Designing a nanobody against an AraC family transcriptional regulator

The target, an AraC family regulator from Bacillota, possibly a single domain of it: DSLWVCRIKKYLIQILGMLEEMNHSSEKSPVNLALEYIHINYSDKIRLEDLTRCAHFNRVSLNKSFQDLCGCTAMAYLLAYRLKVAESLLTHTDMSLSEVARATGFEYDTYFIKQFTAKRGMTPTEFRNTSREFAKCQ

The starting nanobody: QVQLVESGGGLVQPGGSLRLSCVASGFTFRIFEMNWFRQAPGKEREFVAGVLPFGGVTYYADSVKGRFTVSRDDAKNTVYLQMNSLKPEDTGVYYCKREHIVTGASLWGQGTQVTVSS

Backbone model:
């Protein structure tokens, strides 16, 4: 189906982006290395240890850097990024809630729904229905 | 001082092209979502296009899909909107907006006028 082609194209773009960033990574700050890791790998399981290893920082130093730069911890930034991608998928695709959760790195649908609802003030289903209702009126 | 400055607007004939730029200063550009909005006379601002940090995720209003392309250059603190196949209904003031992806806090630029007419 056409969805698998889109998934393959996504992975290829991610691989090319990773290769280009590896060519430049020796000159980047530790927080930028962790940010790049998040932006490339958000759909996969990420533990804080993955970020500290990538950045060559301990947890305290990494989270201080994220607090100074982003106003939040490293894992809070990851959550926020995943939810923004989920909003796009809900608006622009017919993916089920389970598919959206998996594509954005959530292991459990209930946790995805809880976090999305907390951030947006409505459930993922309500958000999708609202987005499609506005599109019909346009 | 934190600023977003749009440029690149102007008068263009239907079917023509324009490239808008929004130059950011005074904040760490690469961690913000960047969006373009537009406002026609007598109407509310409407979403046009957006790009998440890193630049790999973009999204567009249905009315501009296939004609407009948003991109960002984090080294230059700049977001772009390439507008092709312009129509009279694309006329309006185009605004750049940054949004903090964690808090939702936003900042708007002053806008640049785009006019599409023969």
């Amino acid at each position: 189906d056409s969805l698998w082609v889109c998934r393959i194209k996504k992975y290829l773009i991610q691989i090319l982006g990773m290769l280009e960033e590896m060519n430049h990574s020796s000159e980047k700050s530790p927080v930028n290395l962790a940010l790049e890791y998040i932006h490339i790998n958000y759909s996969d399981k990420i533990r804080l240890e993955d970020l500290t290893r990538c950045a060559h920082f301990n947890r305290v130093s990494l989270n201080k850097s994220f607090q100074d730069l982003c106003g939040c911890t490293a894992m809070a930034y990851l959550l926020a990024y995943r939810l923004k991608v989920a909003e796009s998928l809900l608006t622009h695709t017919d993916m089920s809630l389970s598919e959206v959760a998996r594509a954005t790195g959530f292991e459990y649908d209930t946790y995805f729904i809880k976090q999305f609802t907390a951030k947006r003030g409505m459930t993922p289903t309500e958000f999708r229905n609202t987005s499609r209702e506005f599109a019909k009126c346009q | 001082q934190v600023q977003l400055v749009e440029s690149g607007g102007g008068l263009v004939q239907p079917g023509g092209s324009l490239r808008l730029s929004c130059v950011a200063s005074g904040f760490t550009f690469r961690i913000f979502e960047m969006n373009w909005f537009r406002q026609a006379p007598g109407k509310e601002r409407e979403f046009v296009a957006g790009v998440l940090p890193f630049g790999g995720v973009t999204y567009y209003a249905d009315s501009v899909k296939g004609r407009f392309t948003v991109s960002r250059d984090d080294a230059k603190n700049t977001v772009y909107l390439q507008m092709n196949s312009l129509k009279p209904e694309d006329t309006g003031v185009y605004y750049c907006k940054r949004e903090h992806i964690v808090t939702g806090a936003s900042l708007w630029g002053q806008g640049t006028q785009v006019t599409v007419s023969s």

The site is mostly helical, and residues are numbered sequentially along each chain, without an antibody numbering scheme. At the start, the nanobody's CDR1 lies against target N32, L69 and C70. CDR2 covers target H39, I40, Y81, K84, V85 and H92, while CDR3 reaches target C70, C72, Y77, Y81, K84 and K119. Binder E33 and E99 form salt bridges with target K84.

None of these nanobodies has been made or assayed, so every structure and outcome is a prediction. Each round mutates the current lead, the best design so far, and is judged against it.

Round 1. L52F in CDR2 and A105E in CDR3 together improve the modelled interface. Binder L52 rests against target Y81, K84 and V85, and the larger phenylalanine keeps these partners while extending to S88. Binder I31 gains target L35 and framework F47 gains target H92, although hydrogen bonds to target Y81, C70 and K119 are lost. Position 105 has no lasting contact as either residue. Fuller coverage by the ring is a plausible explanation, but the two mutations are not tested apart. Both are carried forward.

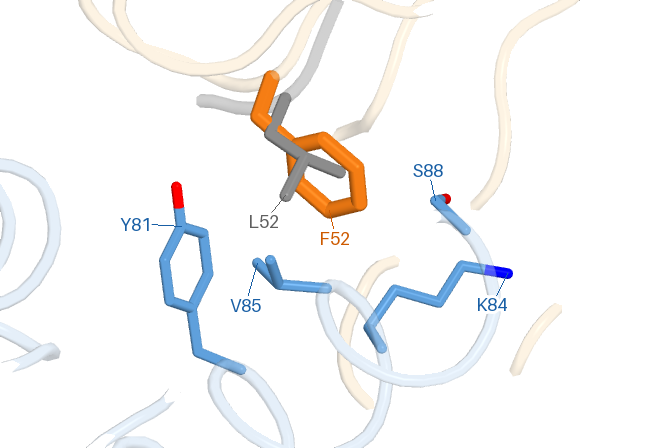
L52F beside target Y81, K84, V85 and S88, with the old binder laid onto the new pose; in close-ups the old side chain is gray, the new one orange and target residues blue. Throughout, dashed lines are the polar contacts of just the one model drawn; the description keeps to bonds found in a majority of the models.

Round 2. With I31V and E33W, both in CDR1, the modelled interface deteriorates sharply. The variant cannot be placed reliably on the target. In the lead, I31 touches target L35, L69 and C70, and E33 pairs with target K84. Valine shortens a hydrophobic contact, and tryptophan replaces a complementary charge with a bulky ring. Either could be responsible, and neither is kept.

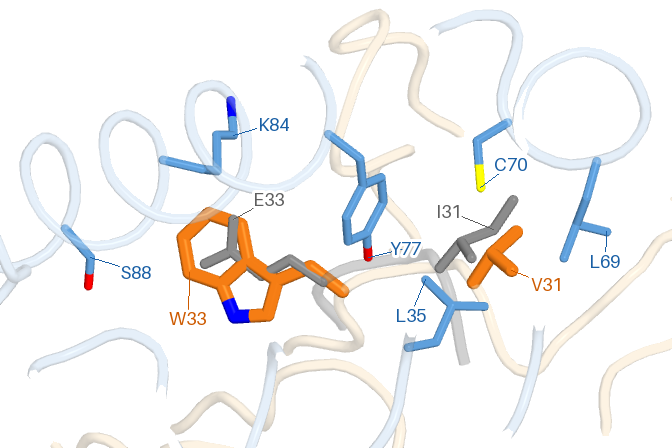
I31V and E33W with target L35, L69, C70, Y77, K84 and S88.

Round 3. G55A in CDR2 leaves the modelled interface essentially unchanged. Neither glycine nor alanine makes a persistent contact with the target, so the added methyl group appears to be tolerated without contributing anything. The lead keeps G55.

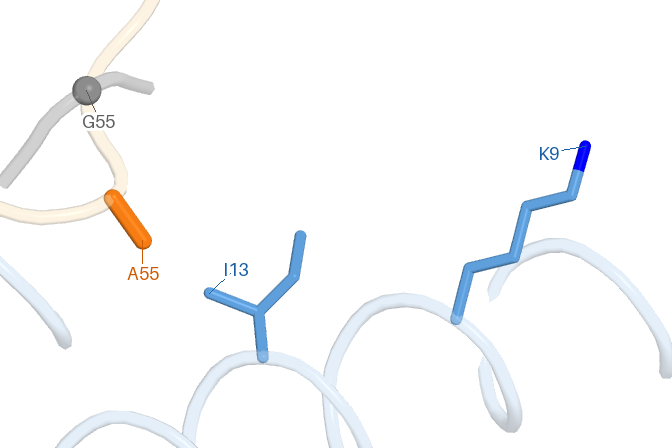
G55A with target K9 and I13.

Round 4. Y59F in CDR2 is paired with I101L in CDR3, and the modelled interface deteriorates. Without its hydroxyl, residue 59 still touches target S88 and H92 and adds L89. Leucine at 101 keeps target Y77 and Y81 and adds K84. Elsewhere, target L35 trades binder I31 for F54, and binder V57 leaves target V85. These exchanges do not clearly explain the decline, and both mutations are dropped.

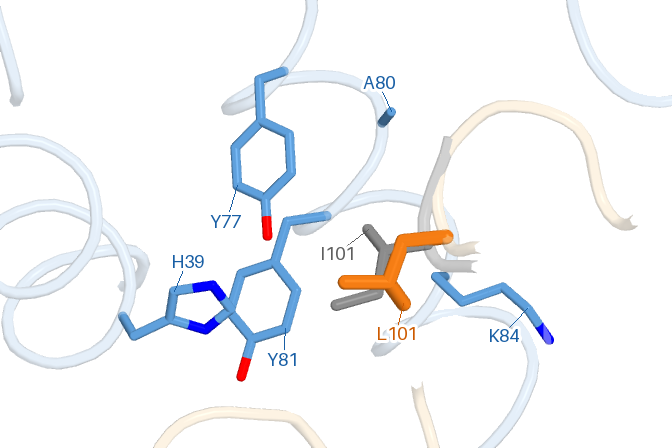
I101L with target H39, Y77, A80, Y81 and K84.

Round 5. I101E causes a large deterioration of the modelled interface. No dependable binding pose emerges. The lead's isoleucine lies against target Y77 and Y81, and a carboxylate is costly to strip of water beside such rings. Target K84 is nearby but already has acidic partners in the binder, so it may offer little compensation. I101 stays.

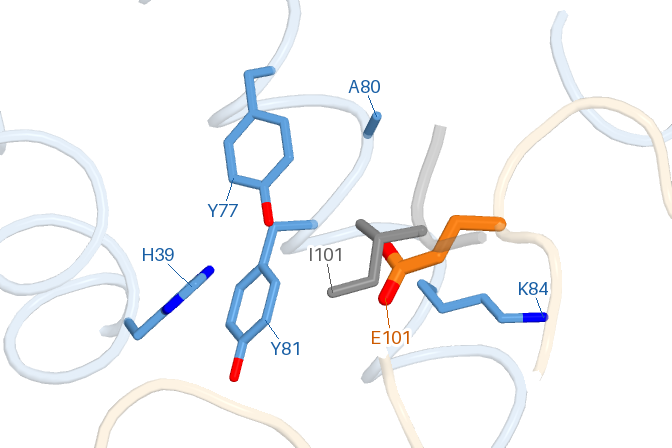
I101E laid onto the earlier design's pose, with target H39, Y77, A80, Y81 and K84.

Round 6. After F52V, the modelled interface deteriorates greatly. Of the phenylalanine's partners, target Y81, K84, V85 and S88, valine retains only Y81. The whole pose shifts: binder P53 leaves target H39, and backbone hydrogen bonds form from P53 to target Y81 and from binder Y60 to target H92. Valine seems too short to span this helical surface, and the new bonds do not make up for it. F52 is retained.

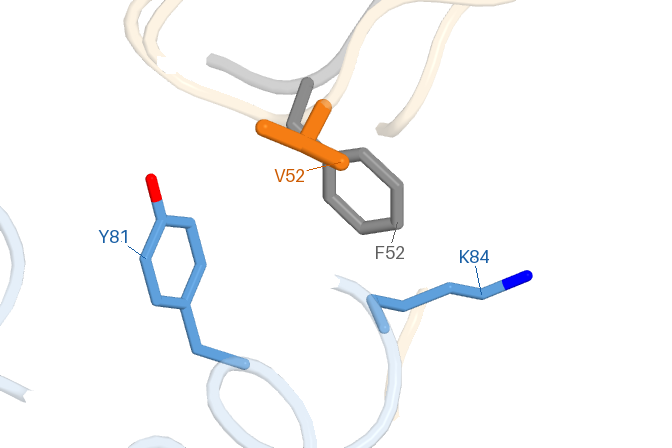
F52V with target Y81 and K84, the old binder laid onto the new pose.

Round 7. G56R in CDR2 improves the modelled interface. The glycine has no regular partner, whereas arginine reaches target I40. No salt bridge appears, so the benefit probably comes from laying the long side chain against a hydrophobic residue, presumably with its charged tip still in water. R56 joins the current lead.

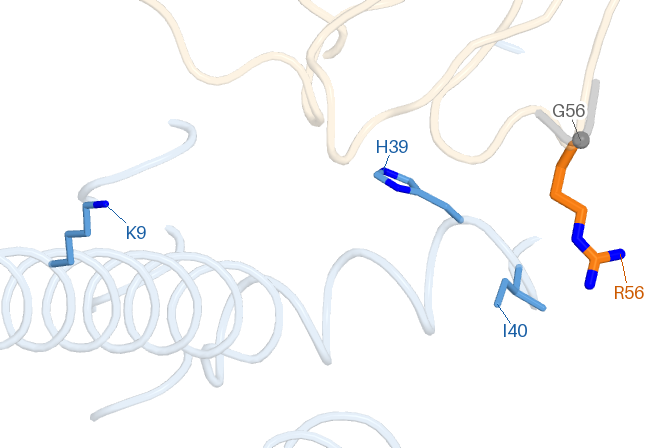
G56R with target K9, H39 and I40.

Round 8. P53W in CDR2 and E99D in CDR3 make the modelled interface deteriorate severely. The prediction no longer settles on a credible complex. In the lead, P53 sits against target H39 and Y81, and E99 forms a salt bridge with target K84. Tryptophan may crowd the proline's space, while aspartate keeps the charge but may fall short of the lysine. The effects cannot be separated, and both mutations are discarded.

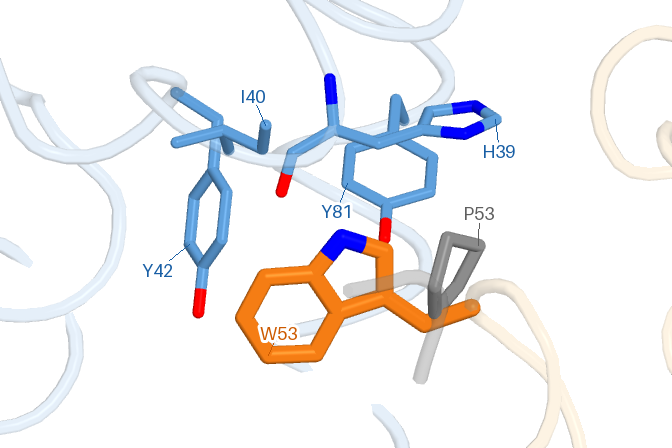
P53W with target H39, I40, Y42 and Y81.

Round 9. Under I101F, the modelled interface deteriorates markedly. Phenylalanine keeps target Y81 and touches K84, but gives up the isoleucine's contact with Y77. Binder F54 gains target H39, while binder V102 loses its backbone hydrogen bond to target K119. Hydrophobicity alone is evidently insufficient at 101, and the flat ring probably fits less well than the compact, branched isoleucine. The lead is unchanged.

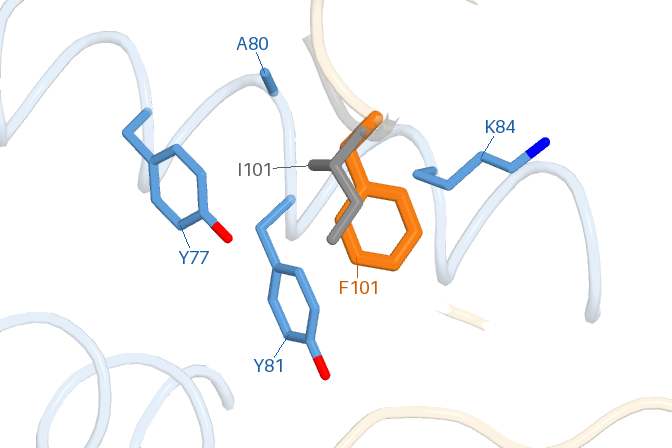
I101F with target Y77, A80, Y81 and K84.

Round 10. F54H in CDR2 comes with I101Q, and the modelled interface deteriorates by a wide margin. The variant's position on the target becomes uncertain. The lead's F54 touches target E36 and I40, and its I101 touches target Y77 and Y81. Both replacements are more polar. Glutamine is a reasonable suspect given the other results at 101, but histidine may contribute, and neither is adopted.

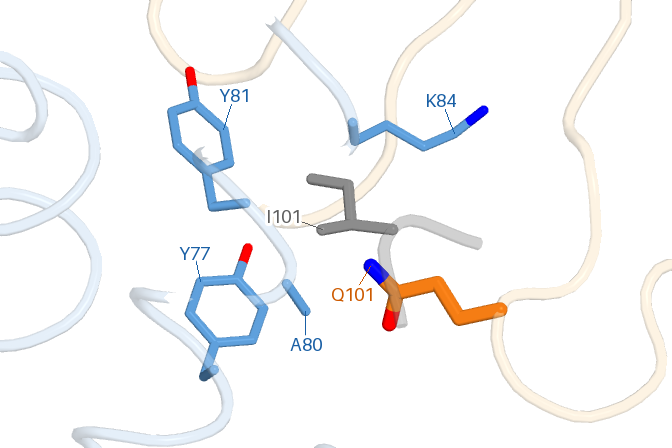
I101Q laid onto the earlier design's pose, with target Y77, A80, Y81 and K84.

Round 11. I101D brings a steep deterioration of the modelled interface. As with glutamate, there is no trustworthy pose to inspect. The shorter acid does not solve the problem, which supports the inference that the surface of target Y77 and Y81 is poorly suited to a negative charge. Isoleucine remains.

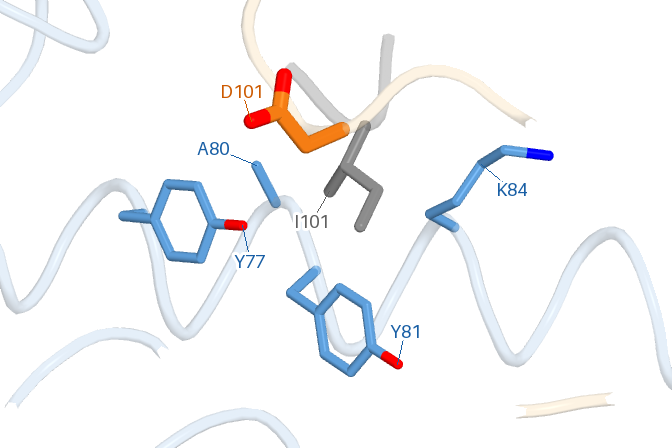
I101D with target Y77, A80, Y81 and K84.

Round 12. With V102F in CDR3, the modelled interface deteriorates drastically. No convincing arrangement of the two proteins is found. Binder V102 nestles against target C72 and Y77 and makes a backbone hydrogen bond to target K119. A phenyl ring probably needs more room than this spot offers and could push the loop away. The lead keeps valine.

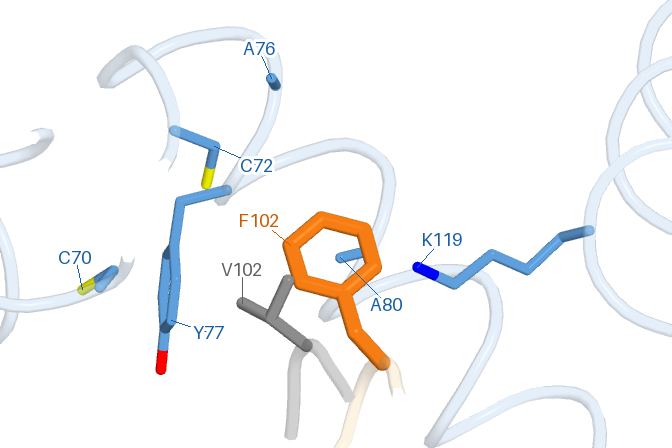
V102F laid onto the earlier design's pose, with target C70, C72, A76, Y77, A80 and K119.

Round 13. F54S improves the modelled interface. The phenylalanine lies against target E36 and I40, whereas serine touches target H39 and forms a hydrogen bond with it. Binder Y59 gains target L89 and V102 gains target A80, while V57 leaves target V85 and Y59 loses a hydrogen bond to target S88. A small polar group seems to suit this spot, and removing the ring may also let the nanobody settle differently. S54 is carried forward.

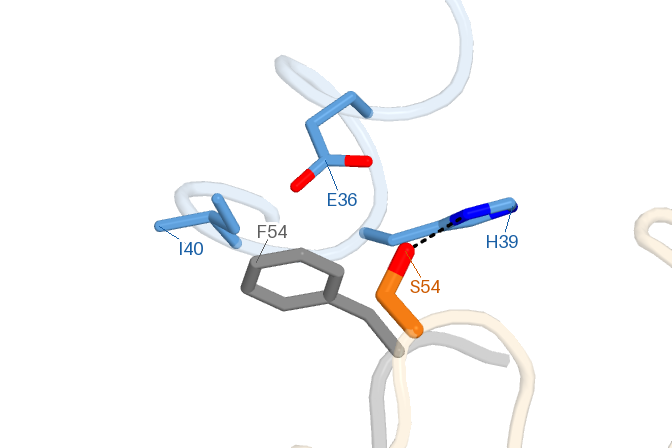
F54S with target E36, H39 and I40.

Round 14. F52Y and the reversion R56G leave the modelled interface about level with the current lead. Tyrosine retains target Y81, K84, V85 and S88, and adds hydrogen bonds to S88 and the K84 backbone. Glycine gives up target I40, and the contacts with target L89 and A80 gained in round 13 disappear. Since R56 helped on its own, a gain at 52 may be offsetting a loss at 56, though tyrosine is never tested alone. The lead keeps F52 and R56.

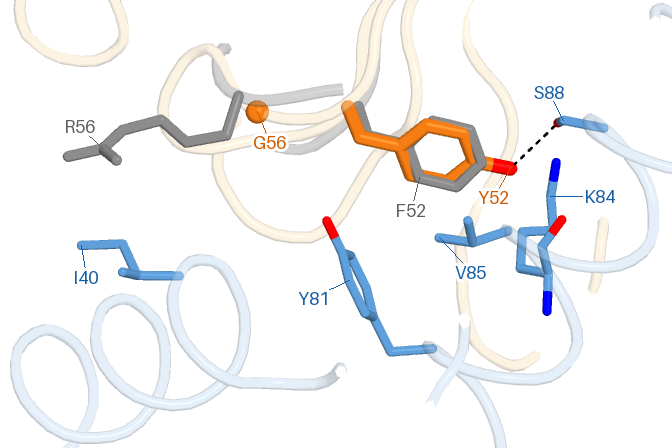
F52Y and R56G with target I40, Y81, K84, V85 and S88.

Round 15. P53K makes the modelled interface deteriorate heavily. The variant has no well-defined placement. Lysine puts a long, charged side chain where proline meets target H39 and Y81, and also removes proline's restraint on the loop. Together with round 8, this suggests that the position needs something compact. P53 stays.

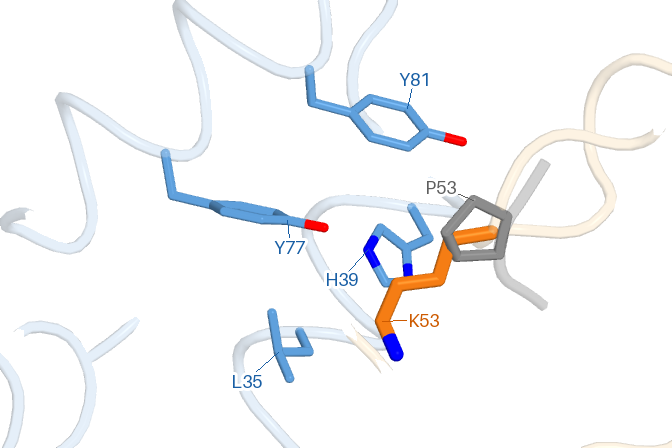
P53K laid onto the earlier design's pose, with target L35, H39, Y77 and Y81.

Round 16. When Y59N is combined with I101L, the modelled interface deteriorates substantially. Asparagine forms a hydrogen bond with target S88 and still touches H92, but loses the tyrosine's contact with L89. Leucine keeps target Y77, Y81 and K84 and adds a backbone hydrogen bond to K119. Meanwhile, binder I31 leaves target Y77 and V102 leaves target A80. The new bonds may be a poor exchange for nonpolar contact, but neither mutation can be singled out. Both are set aside.

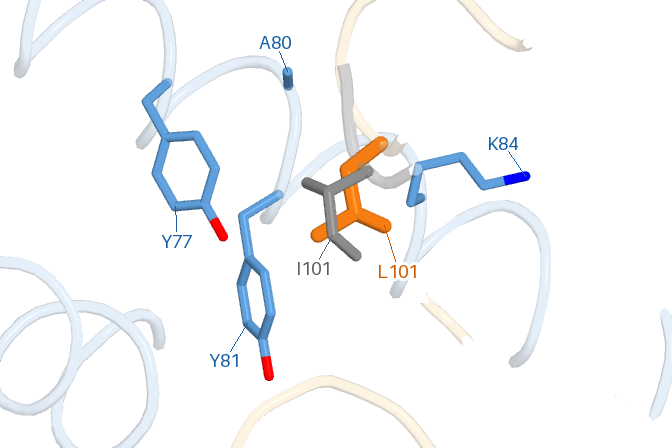
I101L with target Y77, A80, Y81 and K84.

Round 17. R56I accompanies I101L, and the modelled interface deteriorates. Isoleucine at 56 keeps target I40 and adds K10 and I13, but leucine at 101 loses target Y77. Binder S54 also parts from target H39, hydrogen bond included, and V102 from target A80. These losses plausibly outweigh the additions. Every variant containing I101L fares worse, which casts suspicion on leucine, although it always comes with another mutation. The lead stands.

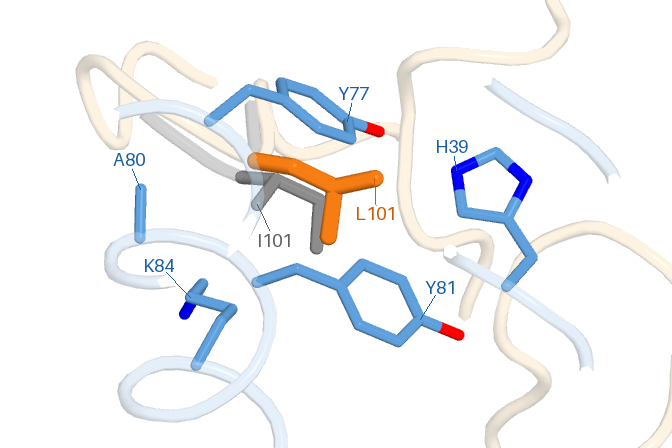
I101L with target H39, Y77, A80, Y81 and K84.

Round 18. F52W produces a major deterioration of the modelled interface. The complex can no longer be predicted with confidence. Phenylalanine and tyrosine both fit against target Y81, K84, V85 and S88, so tryptophan's fused rings are probably too bulky. With valine apparently too small, position 52 seems to have a limited size range. F52 remains.

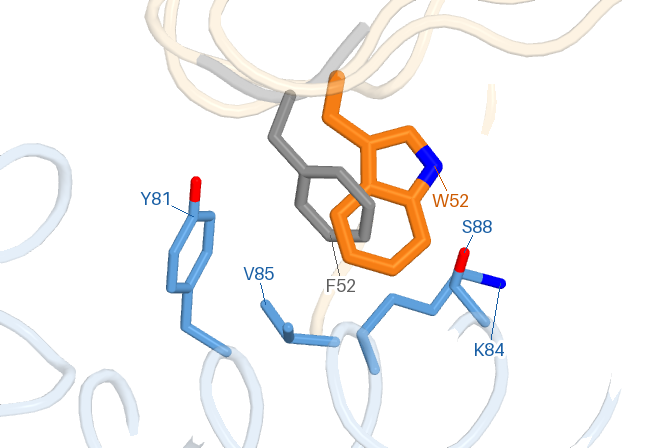
F52W with target Y81, K84, V85 and S88.

The best design overall is the lead from round 13, carrying L52F, F54S, G56R and A105E. Its modelled interface is much improved over the start and is predicted with confidence.

The final sequence: QVQLVESGGGLVQPGGSLRLSCVASGFTFRIFEMNWFRQAPGKEREFVAGVFPSGRVTYYADSVKGRFTVSRDDAKNTVYLQMNSLKPEDTGVYYCKREHIVTGESLWGQGTQVTVSS

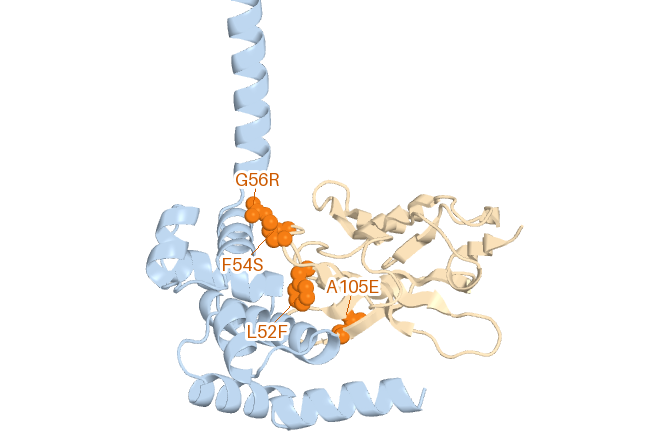
The whole final complex, with the target pale blue, the binder pale orange and side chains that differ from the start as orange spheres.

What does this target want from a binder? The predictions favor a single aromatic ring at binder position 52, covering target Y81, K84, V85 and S88. Phenylalanine serves, and tyrosine may too. Beside it they favor proline at 53 against target H39 and Y81, serine at 54 for a hydrogen bond to H39, and arginine at 56 to reach target I40. In CDR3 they favor compact, branched hydrophobic residues: isoleucine at 101 against target Y77 and Y81, and valine at 102 against target C72, Y77 and A80.

The predictions also favor keeping binder E33 and E99 as partners for target K84, I31 against target L35, L69, C70 and Y77, and Y59 along target S88, L89 and H92. This evidence is weaker, because those positions change only in paired mutations. Alanine at 55 makes little difference, and E105 has no demonstrated role.

The changes to avoid, on these predictions, are valine or tryptophan at 52, lysine and probably other large residues at 53, acids or phenylalanine at 101, and phenylalanine at 102. Leucine and glutamine at 101 are also suspect.